# Mutating a minibinder against an Acinetobacter CENP-V/GFA domain-containing protein

The target is a CENP-V/GFA domain-containing protein from Acinetobacter.

Target sequence: MSAEKLYTGSCLCGGIHYEVHGEVGPVIQCHCKRCRKANGTAFATNAPIQKADFKIVKGESLLKQFASTETTTRCFCQECGSPIISIKAEAPETYRLRIGTLDTALEHQPTMHIYAAYKAEWDHICDGLPQYDERP

Starting minibinder: QNLLRVPSLDEARRSAERIQRGEATPEEREYYLRQLAYFFTMYDDEPPENPEEYKRLKKLAFALFRKYQ

Modelled complex:
Amino acid sequence: MSAEKLYTGSCLCGGIHYEVHGEVGPVIQCHCKRCRKANGTAFATNAPIQKADFKIVKGESLLKQFASTETTTRCFCQECGSPIISIKAEAPETYRLRIGTLDTALEHQPTMHIYAAYKAEWDHICDGLPQYDERP
Amino acid sequence: QNLLRVPSLDEARRSAERIQRGEATPEEREYYLRQLAYFFTMYDDEPPENPEEYKRLKKLAFALFRKYQ
Repeated sequence: MSAEKLYTGSCLCGGIHYEVHGEVGPVIQCHCKRCRKANGTAFATNAPIQKADFKIVKGESLLKQFASTETTTRCFCQECGSPIISIKAEAPETYRLRIGTLDTALEHQPTMHIYAAYKAEWDHICDGLPQYDERP
Repeated sequence: QNLLRVPSLDEARRSAERIQRGEATPEEREYYLRQLAYFFTMYDDEPPENPEEYKRLKKLAFALFRKYQ
């Protein structure tokens, strides 16, 4: 059995602490309008994790849910607003993690930009990564 | 052994079909299920350019996740 990877993260106020007991998957920067609004940023930086690997170790009652569409639920800290995960009804055993909330280092880099057709007009992508108007 | 990546619609469809047809080893099935989950997890709910294929994939994926989880 290989050594299990452990990542830790938290919200801005420190009320929520979580652990990921396993792999953090490929990192993607999403420029869709929902991601921009949900995070208040030019894009969201997300990675998939397994639900079974995700554990809230402090402040579980502070994690509030918002059903942004019929199939997408966004979970954030009710005290400070930090977005933590999104859950898609089509794949409920996989969470979409906001990796900006990690406190441990992540060794791999973003892989691509998706929904670049919806990029904020005031932002410029300069990292050289592949860009897709929607998805590959 | 290979890093997982987020697949295209065509790649996700082919992966789901291989599981459905019994053409995947247990190790390949685990990989294909992860790819399929990544497809739905990482992409937005925006209407797809190929809505009928997307709907068929959703139904198949739902059945496969229930069967093998």

Every structure and every effect on binding described here comes from computation rather than experiment.

## Phe39Tyr, Tyr43Val and Asn50Glu

In the starting binder, our first reference, Phe39 grazes target Arg135, Tyr43 packs against target Ile114, Arg135 and Pro136, and Asn50 has no steady contact. Taken as a whole, this mutant is predicted to bind more tightly, and it becomes the reference.

Tyr39 packs on target Arg135 and Pro136 and hydrogen-bonds to the latter's backbone, plausibly through its new hydroxyl. Val43 keeps a backbone hydrogen bond to target Lys88 and now packs on Tyr115, while Glu50 stays unengaged. The pose also shifts, bringing binder Asp44 among the target's arginines, so no single mutation can take the credit.

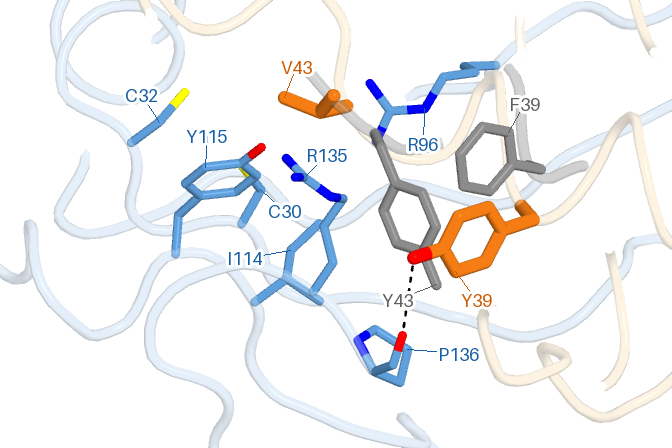
Tyr43Val and Phe39Tyr near target Ile114, Tyr115, Arg135 and Pro136, with old side chains gray, new ones orange and target residues blue. These views use one predicted model apiece and draw its polar contacts as dashes; the text follows the consensus of the predictions, so the two can differ.

## Leu4Ser, Tyr39Asp and Met42Asp

Binder Leu4 rests on target Gly25 and His108, Tyr39 holds target Pro136, and Met42 packs on target Ile114, Arg135 and Pro136. Predicted binding suffers badly. No reliable pose emerges, probably because small polar side chains cannot replace this much nonpolar packing.

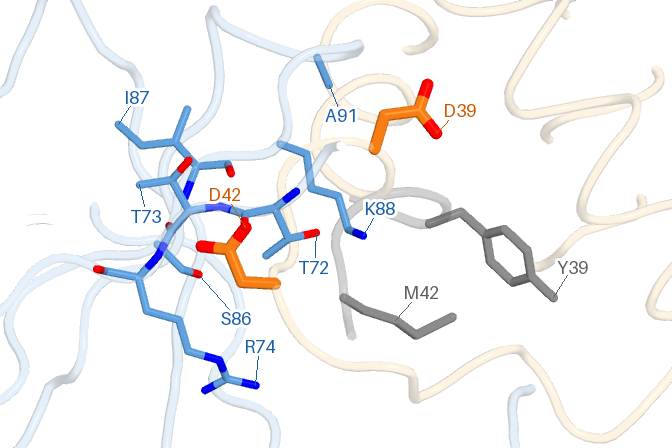
Met42Asp and Tyr39Asp laid onto the reference pose, with target Arg74, Ser86 and Lys88.

## Asp44Asn, Pro47Phe and Phe62Met

Binder Asp44, in a loop, forms salt bridges with target Arg74, Arg96 and Arg98. Pro47 brushes target Tyr115 and Arg135, and Phe62 packs on target Glu90. I read the prediction as a loss for binding.

Asn44 turns to target Tyr115, Phe47 packs on target Tyr115 and Tyr118, and Met62 stays on Glu90. The added packing apparently cannot repay the lost salt bridges, which a neutral amide cannot make.

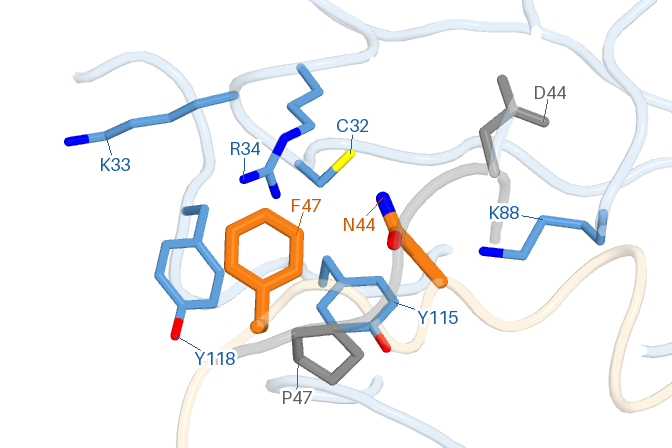
Asp44Asn and Pro47Phe near target Tyr115 and Tyr118, with the old binder laid onto the new pose.

## Leu3Phe, Phe40Tyr and Phe65His

Binder Leu3 skims target Gly25 and Pro26, Phe40 skims target Lys88, and Phe65 packs on target Ala91. The computed change in binding is a decrease.

Phe3 and Tyr40 remain marginal, and His65 has no steady partner. Binder Met42 also loses a backbone hydrogen bond to target Arg96, so the cost may be indirect.

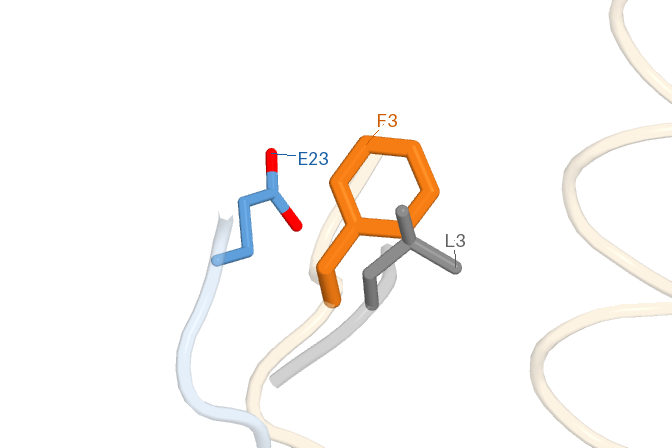
Leu3Phe near target Glu23.

## Tyr39Arg, Glu46Gln and Phe62Tyr

Binder Tyr39 lies against target Arg135 and Pro136, Glu46 just reaches target Lys88, and Phe62 sits on target Glu90. The mutant behaves as a severely compromised binder in the model, with no dependable pose. Placing a positive charge beside target Arg135 while removing a negative one near Lys88 could explain this.

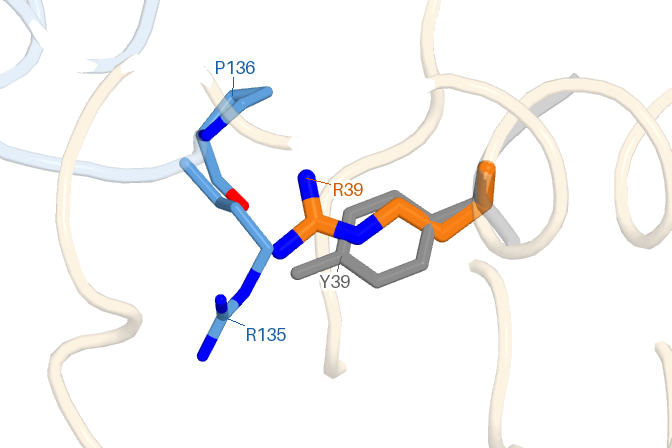
Tyr39Arg laid onto the reference pose, beside target Arg135 and Pro136.

## Leu4Trp and Thr41Asp

Binder Leu4 touches target Gly25 and His108, while Thr41, in the second helix, packs on target Lys88 and makes a backbone hydrogen bond to Arg96. This mutant is expected to bind far less tightly than the reference.

Yet Trp4 spreads onto target Val24 and Pro26, and Asp41 gains a hydrogen bond to target Thr94 and a salt bridge to Arg96. Packing slips elsewhere, including binder Val6 on target Ile28. Attractive new contacts need not improve the whole interface.

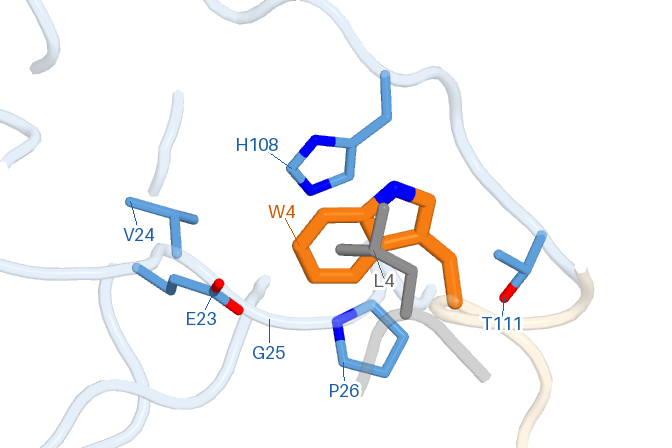
Leu4Trp among target Val24, Gly25, Pro26 and His108.

## Tyr38Asp and Tyr54Asn

Binder Tyr38 packs on target Pro26 and Pro48, and Tyr54, in the third helix, on target Arg135. Here modelled binding suffers heavily.

Neither replacement keeps a steady contact. Aromatic rings offer broad faces to prolines and arginines, and these short polar side chains probably leave those surfaces uncovered.

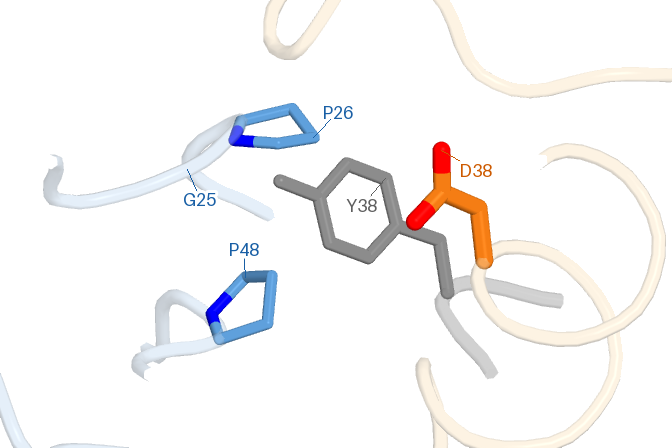
Tyr38Asp near target Gly25, Pro26 and Pro48.

## Leu4Glu and Tyr54Arg

Binder Leu4 covers target Gly25 and His108, and Tyr54 leans on target Arg135. As I see the prediction, this pair is a loss.

Glu4 only grazes target Pro26 and Thr111. Arg54 still packs on Arg135 but brings a like charge close, so both lost packing and repulsion may contribute.

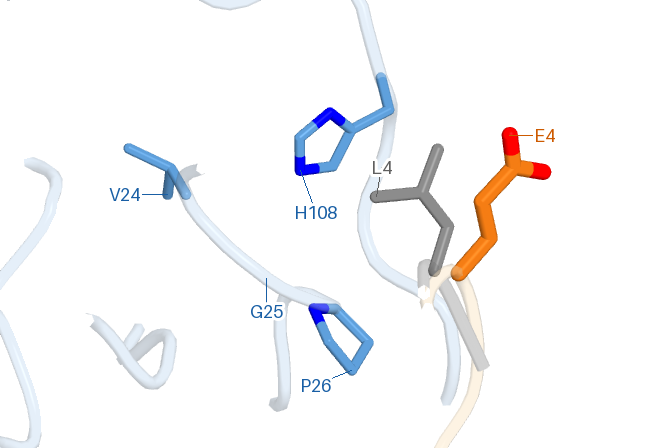
Leu4Glu near target Gly25, Pro26 and His108.

## Leu4Ile, Phe40Leu and Asp45Glu

Binder Leu4 packs on target Gly25 and His108, and Phe40 brushes target Lys88. Asp45 forms salt bridges with target Arg34 and Arg74 and a hydrogen bond with Ser68. The calculation reports a large decrease in binding and no trustworthy pose.

All these mutations look conservative, but isoleucine branches closer to the backbone and glutamate carries its charge farther out. Shape may matter as much as chemical class.

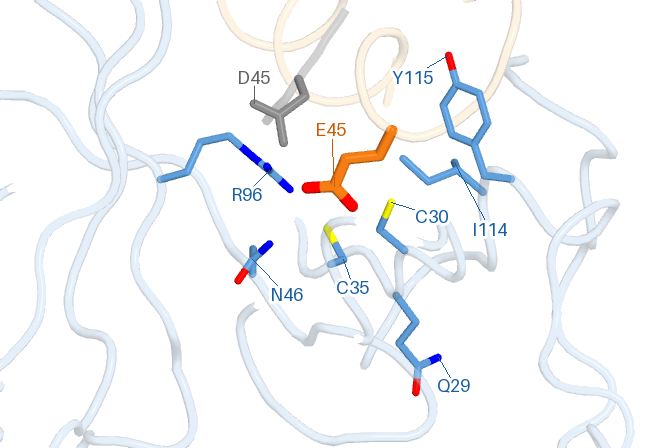
Asp45Glu laid onto the reference pose, with target Cys35, Asn46, Arg96 and Tyr115.

## Leu9Lys, Tyr38Arg and Asp44Tyr

Binder Leu9 shares a backbone hydrogen bond with target Pro136, Tyr38 covers target Pro26 and Pro48, and Asp44 pairs with the target's arginines. The model treats this mutant as a much poorer binder and cannot place it reliably. Removing an acid and adding bases probably suits this positively charged surface poorly.

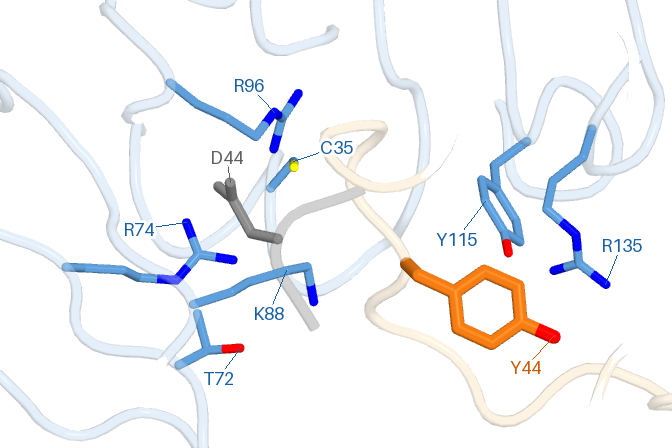
Asp44Tyr laid onto the reference pose, among target Arg74, Lys88 and Arg96.

## Leu3Tyr and Phe65Asn

Binder Leu3 lightly touches target Gly25 and Pro26, and Phe65 rests on target Ala91. Taken together, these mutations are predicted to tighten binding, and the mutant becomes the reference.

Tyr3 only skims Pro26 and Asn65 has no steady contact, so their own contacts do not explain the gain. Elsewhere, binder Glu50 gains a salt bridge to target Arg135, although Asp44 loses its bridge to target Arg96. Since similar changes at these positions accompanied Phe40Tyr, that mutation becomes a suspect in the earlier loss.

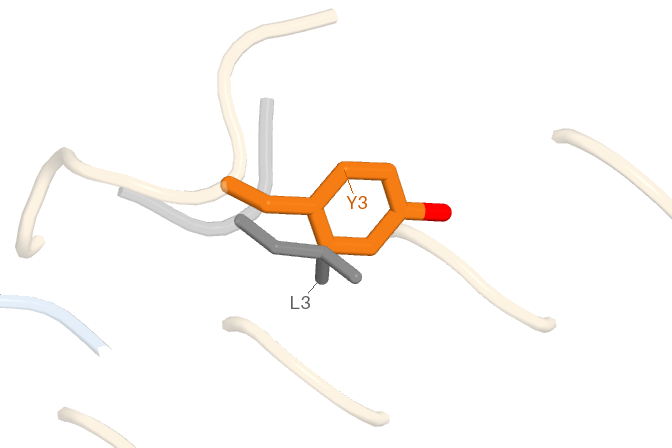
Leu3Tyr, with no target residue close enough to draw.

## Leu4Ile, Tyr38His and Tyr54Phe

Binder Leu4 meets target Gly25 and His108, Tyr38 the target prolines Pro26 and Pro48, and Tyr54 target Arg135. Predicted binding suffers greatly.

His38 and Phe54 keep their partners, but Ile4 merely brushes Pro26, and binder Asp45 loses its bridge to target Arg34. A poorer fit at position 4 is plausible, though the ring changes may also cost something.

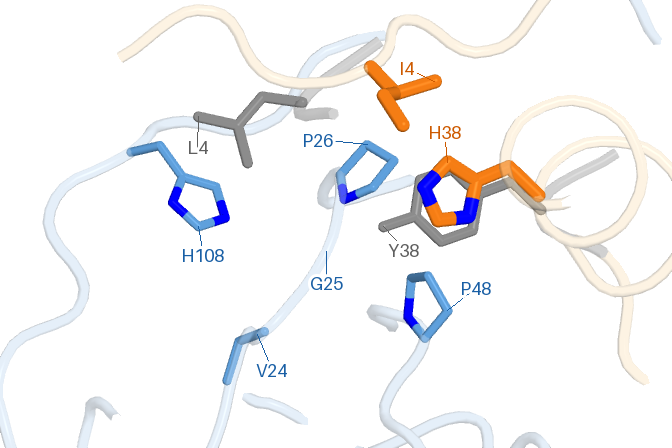
Tyr38His and Leu4Ile near target Gly25, Pro26, Pro48 and His108.

## Leu4Glu, Leu9Ala and Arg34Glu

Binder Leu4 lies on target Gly25 and His108, and Leu9 bonds to target Pro136 through its backbone. The binder's own Arg34 packs on target Gln50. To my eye, the prediction is a major loss.

No credible pose remains. Beyond the missing Leu4 packing, shrinking Leu9 might loosen the binder's first helix, but these effects cannot be separated.

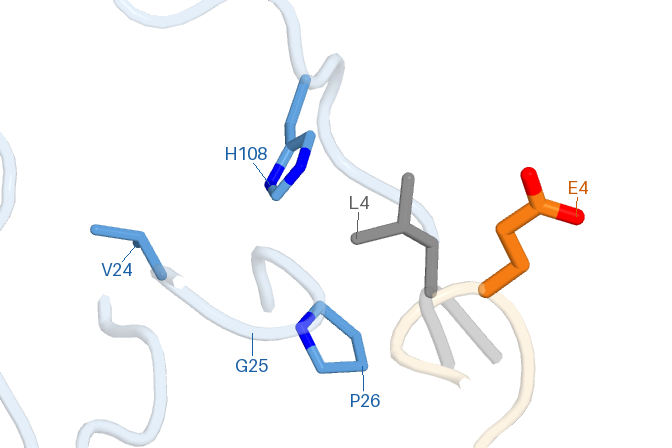
Leu4Glu near target Val24, Gly25, Pro26 and His108.

## Arg34Lys and Met42Tyr

Binder Arg34 contacts target Gln50, while Met42 nestles among target Ile28, Ile114, Arg135 and Pro136. Computed binding shows a steep decrease.

Lys34 forms a salt bridge with target Glu23, and Tyr42 reaches target Pro48 and Met112 and hydrogen-bonds to Arg135. However, binder Thr41 and Val43 lose packing on target Lys88 and Tyr115, respectively. A rigid ring may crowd a site that flexible methionine fits.

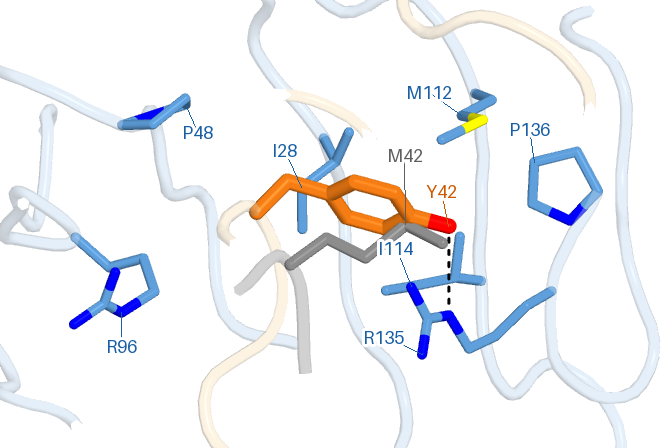
Met42Tyr among target Ile28, Pro48, Met112, Ile114 and Arg135.

## Leu9Ile, Asp45Ile and Phe62Ile

Binder Leu9 bonds to the backbone of target Pro136, Asp45 pairs with target Arg34 and Arg74, and Phe62 packs on target Glu90 and Ala91. The mutant comes out as a far weaker binder in the model.

The pose shifts: Ile9 only grazes Pro136, Ile45 moves to target Arg135, and Ile62 loses contact. Giving up the salt bridges of Asp45 probably removes an anchor.

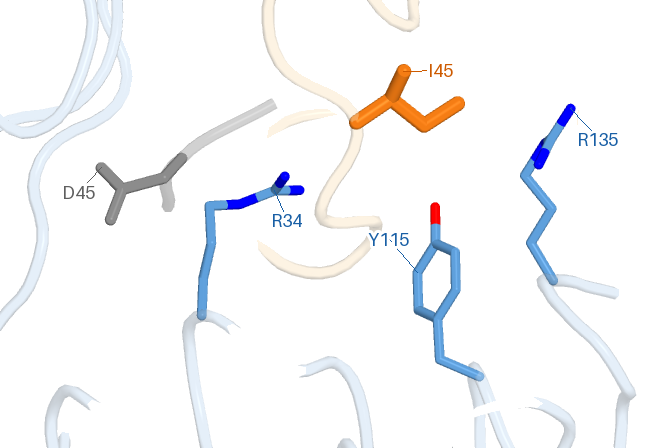
Asp45Ile near target Arg34, Tyr115 and Arg135, with the old binder laid onto the new pose.

## Tyr3Phe, Leu4Tyr and Pro47Arg

Binder Tyr3 brushes target Pro26, Leu4 packs on target Gly25 and His108, and Pro47 brushes target Tyr115. This mutant is expected to bind much less tightly.

Phe3 stays peripheral and Tyr4 keeps only His108. Arg47 pairs with target Glu134 but sits near the like-charged Arg135. The pose shifts and binder Tyr39 releases target Pro136, which may account for much of the loss.

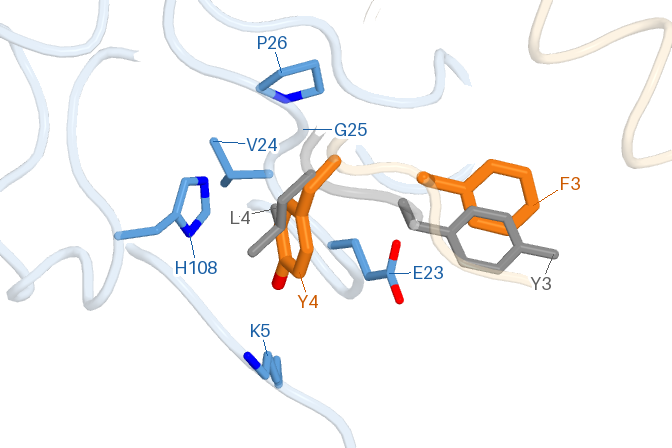
Leu4Tyr and Tyr3Phe near target Glu23, Gly25, Pro26 and His108.

## Leu4Gly and Tyr54Arg

Binder Leu4 again starts on target Gly25 and His108, and Tyr54 on target Arg135. Modelled binding suffers sharply.

Gly4 hardly reaches target Pro26, Arg54 brings its charge near Arg135 without packing, and binder Tyr39 loses target Pro136. The drop exceeds that with Leu4Glu and Tyr54Arg, perhaps because glycine lacks a side chain, although the reference has since changed.

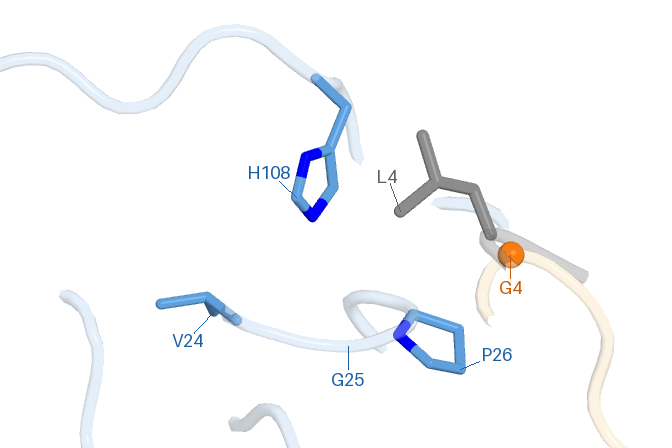
Leu4Gly near target Gly25, Pro26 and His108.

## Glu30Thr, Glu46Asp and Lys58Arg

Binder Glu30 and Lys58 have no steady target contact, and Glu46 just reaches target Lys88. I read this prediction as a gain, and the mutant becomes the reference.

Asp46 forms a salt bridge with Lys88, while Thr30 and Arg58 remain unengaged. Binder Asp44 regains target Arg96 and hydrogen-bonds to target Asn46. The shorter acid may seat this loop better, though it is not tested alone.

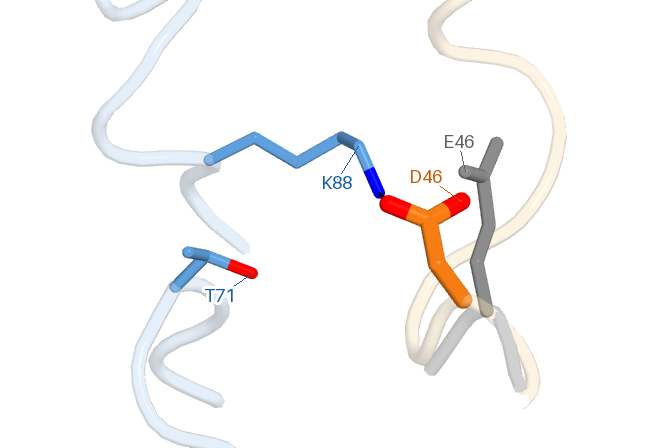
Glu46Asp near target Thr71 and Lys88.

## Ser8Tyr and Val43Thr

Binder Ser8 grazes target Pro136, while Val43 packs on target Tyr115 and Arg135 and bonds through its backbone to Lys88. The computed result is a decrease in binding.

Tyr8 packs on target Tyr132 and Pro136 and hydrogen-bonds to the former. Thr43 keeps Lys88 and Tyr115 but loses Arg135, and binder Met42 leaves target Ile28. Trading a methyl for a hydroxyl may unsettle this packing.

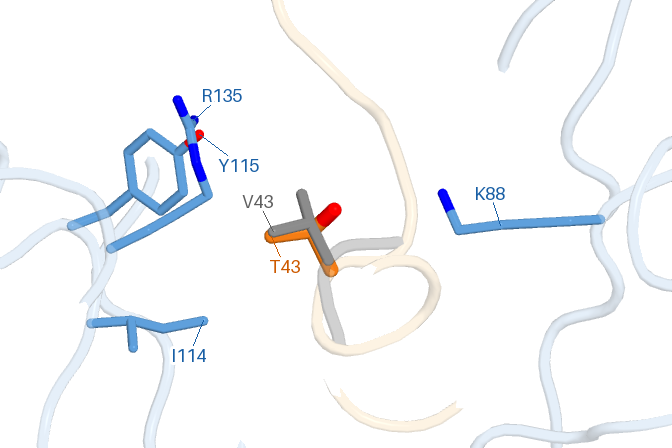
Val43Thr among target Lys88, Ile114, Tyr115 and Arg135.

## What this target wants from a binder

The best design carries Leu3Tyr, Glu30Thr, Phe39Tyr, Tyr43Val, Glu46Asp, Asn50Glu, Lys58Arg and Phe65Asn. It is predicted to bind far better than the start, with a confidently modelled interface.

Final sequence: QNYLRVPSLDEARRSAERIQRGEATPEERTYYLRQLAYYFTMVDDDPPEEPEEYKRLRKLAFALNRKYQ

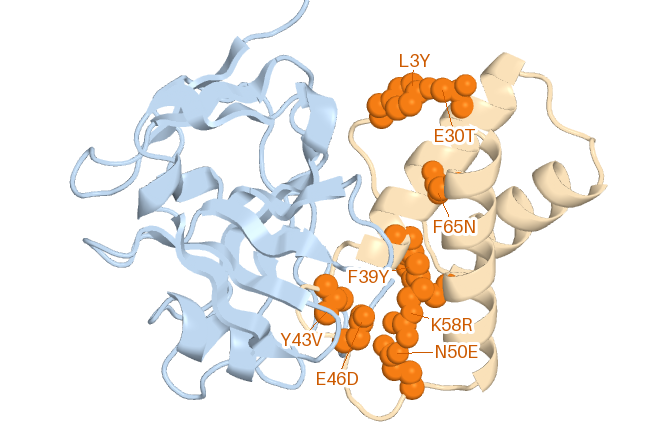
The final complex, with the target pale blue, the binder pale orange and side chains that differ from the start as orange spheres.

The predictions favor an acidic binder loop. Asp44 pairs with target Arg74, Arg96 and Arg98, Asp45 with target Arg34 and Arg74, and Asp46 with target Lys88. Farther along, binder Glu50 meets target Arg135.

They also favor closely fitted packing around those charges: binder Leu4 on target Gly25 and His108, Tyr38 on the target's Pro26 and Pro48, flexible Met42 between target Ile28 and Ile114, and compact Val43 on target Tyr115. Binder Tyr39 supplies a ring and a hydrogen bond at target Pro136, while aromatic Tyr54 and Phe62 cover target Arg135 and Glu90, respectively.

The predictions argue against removing the loop's acids, placing positive charge near target Arg135, or replacing binder Leu4 or Met42 with either smaller or bulkier residues. Because the mutations are always tested in groups, each of these preferences remains an inference.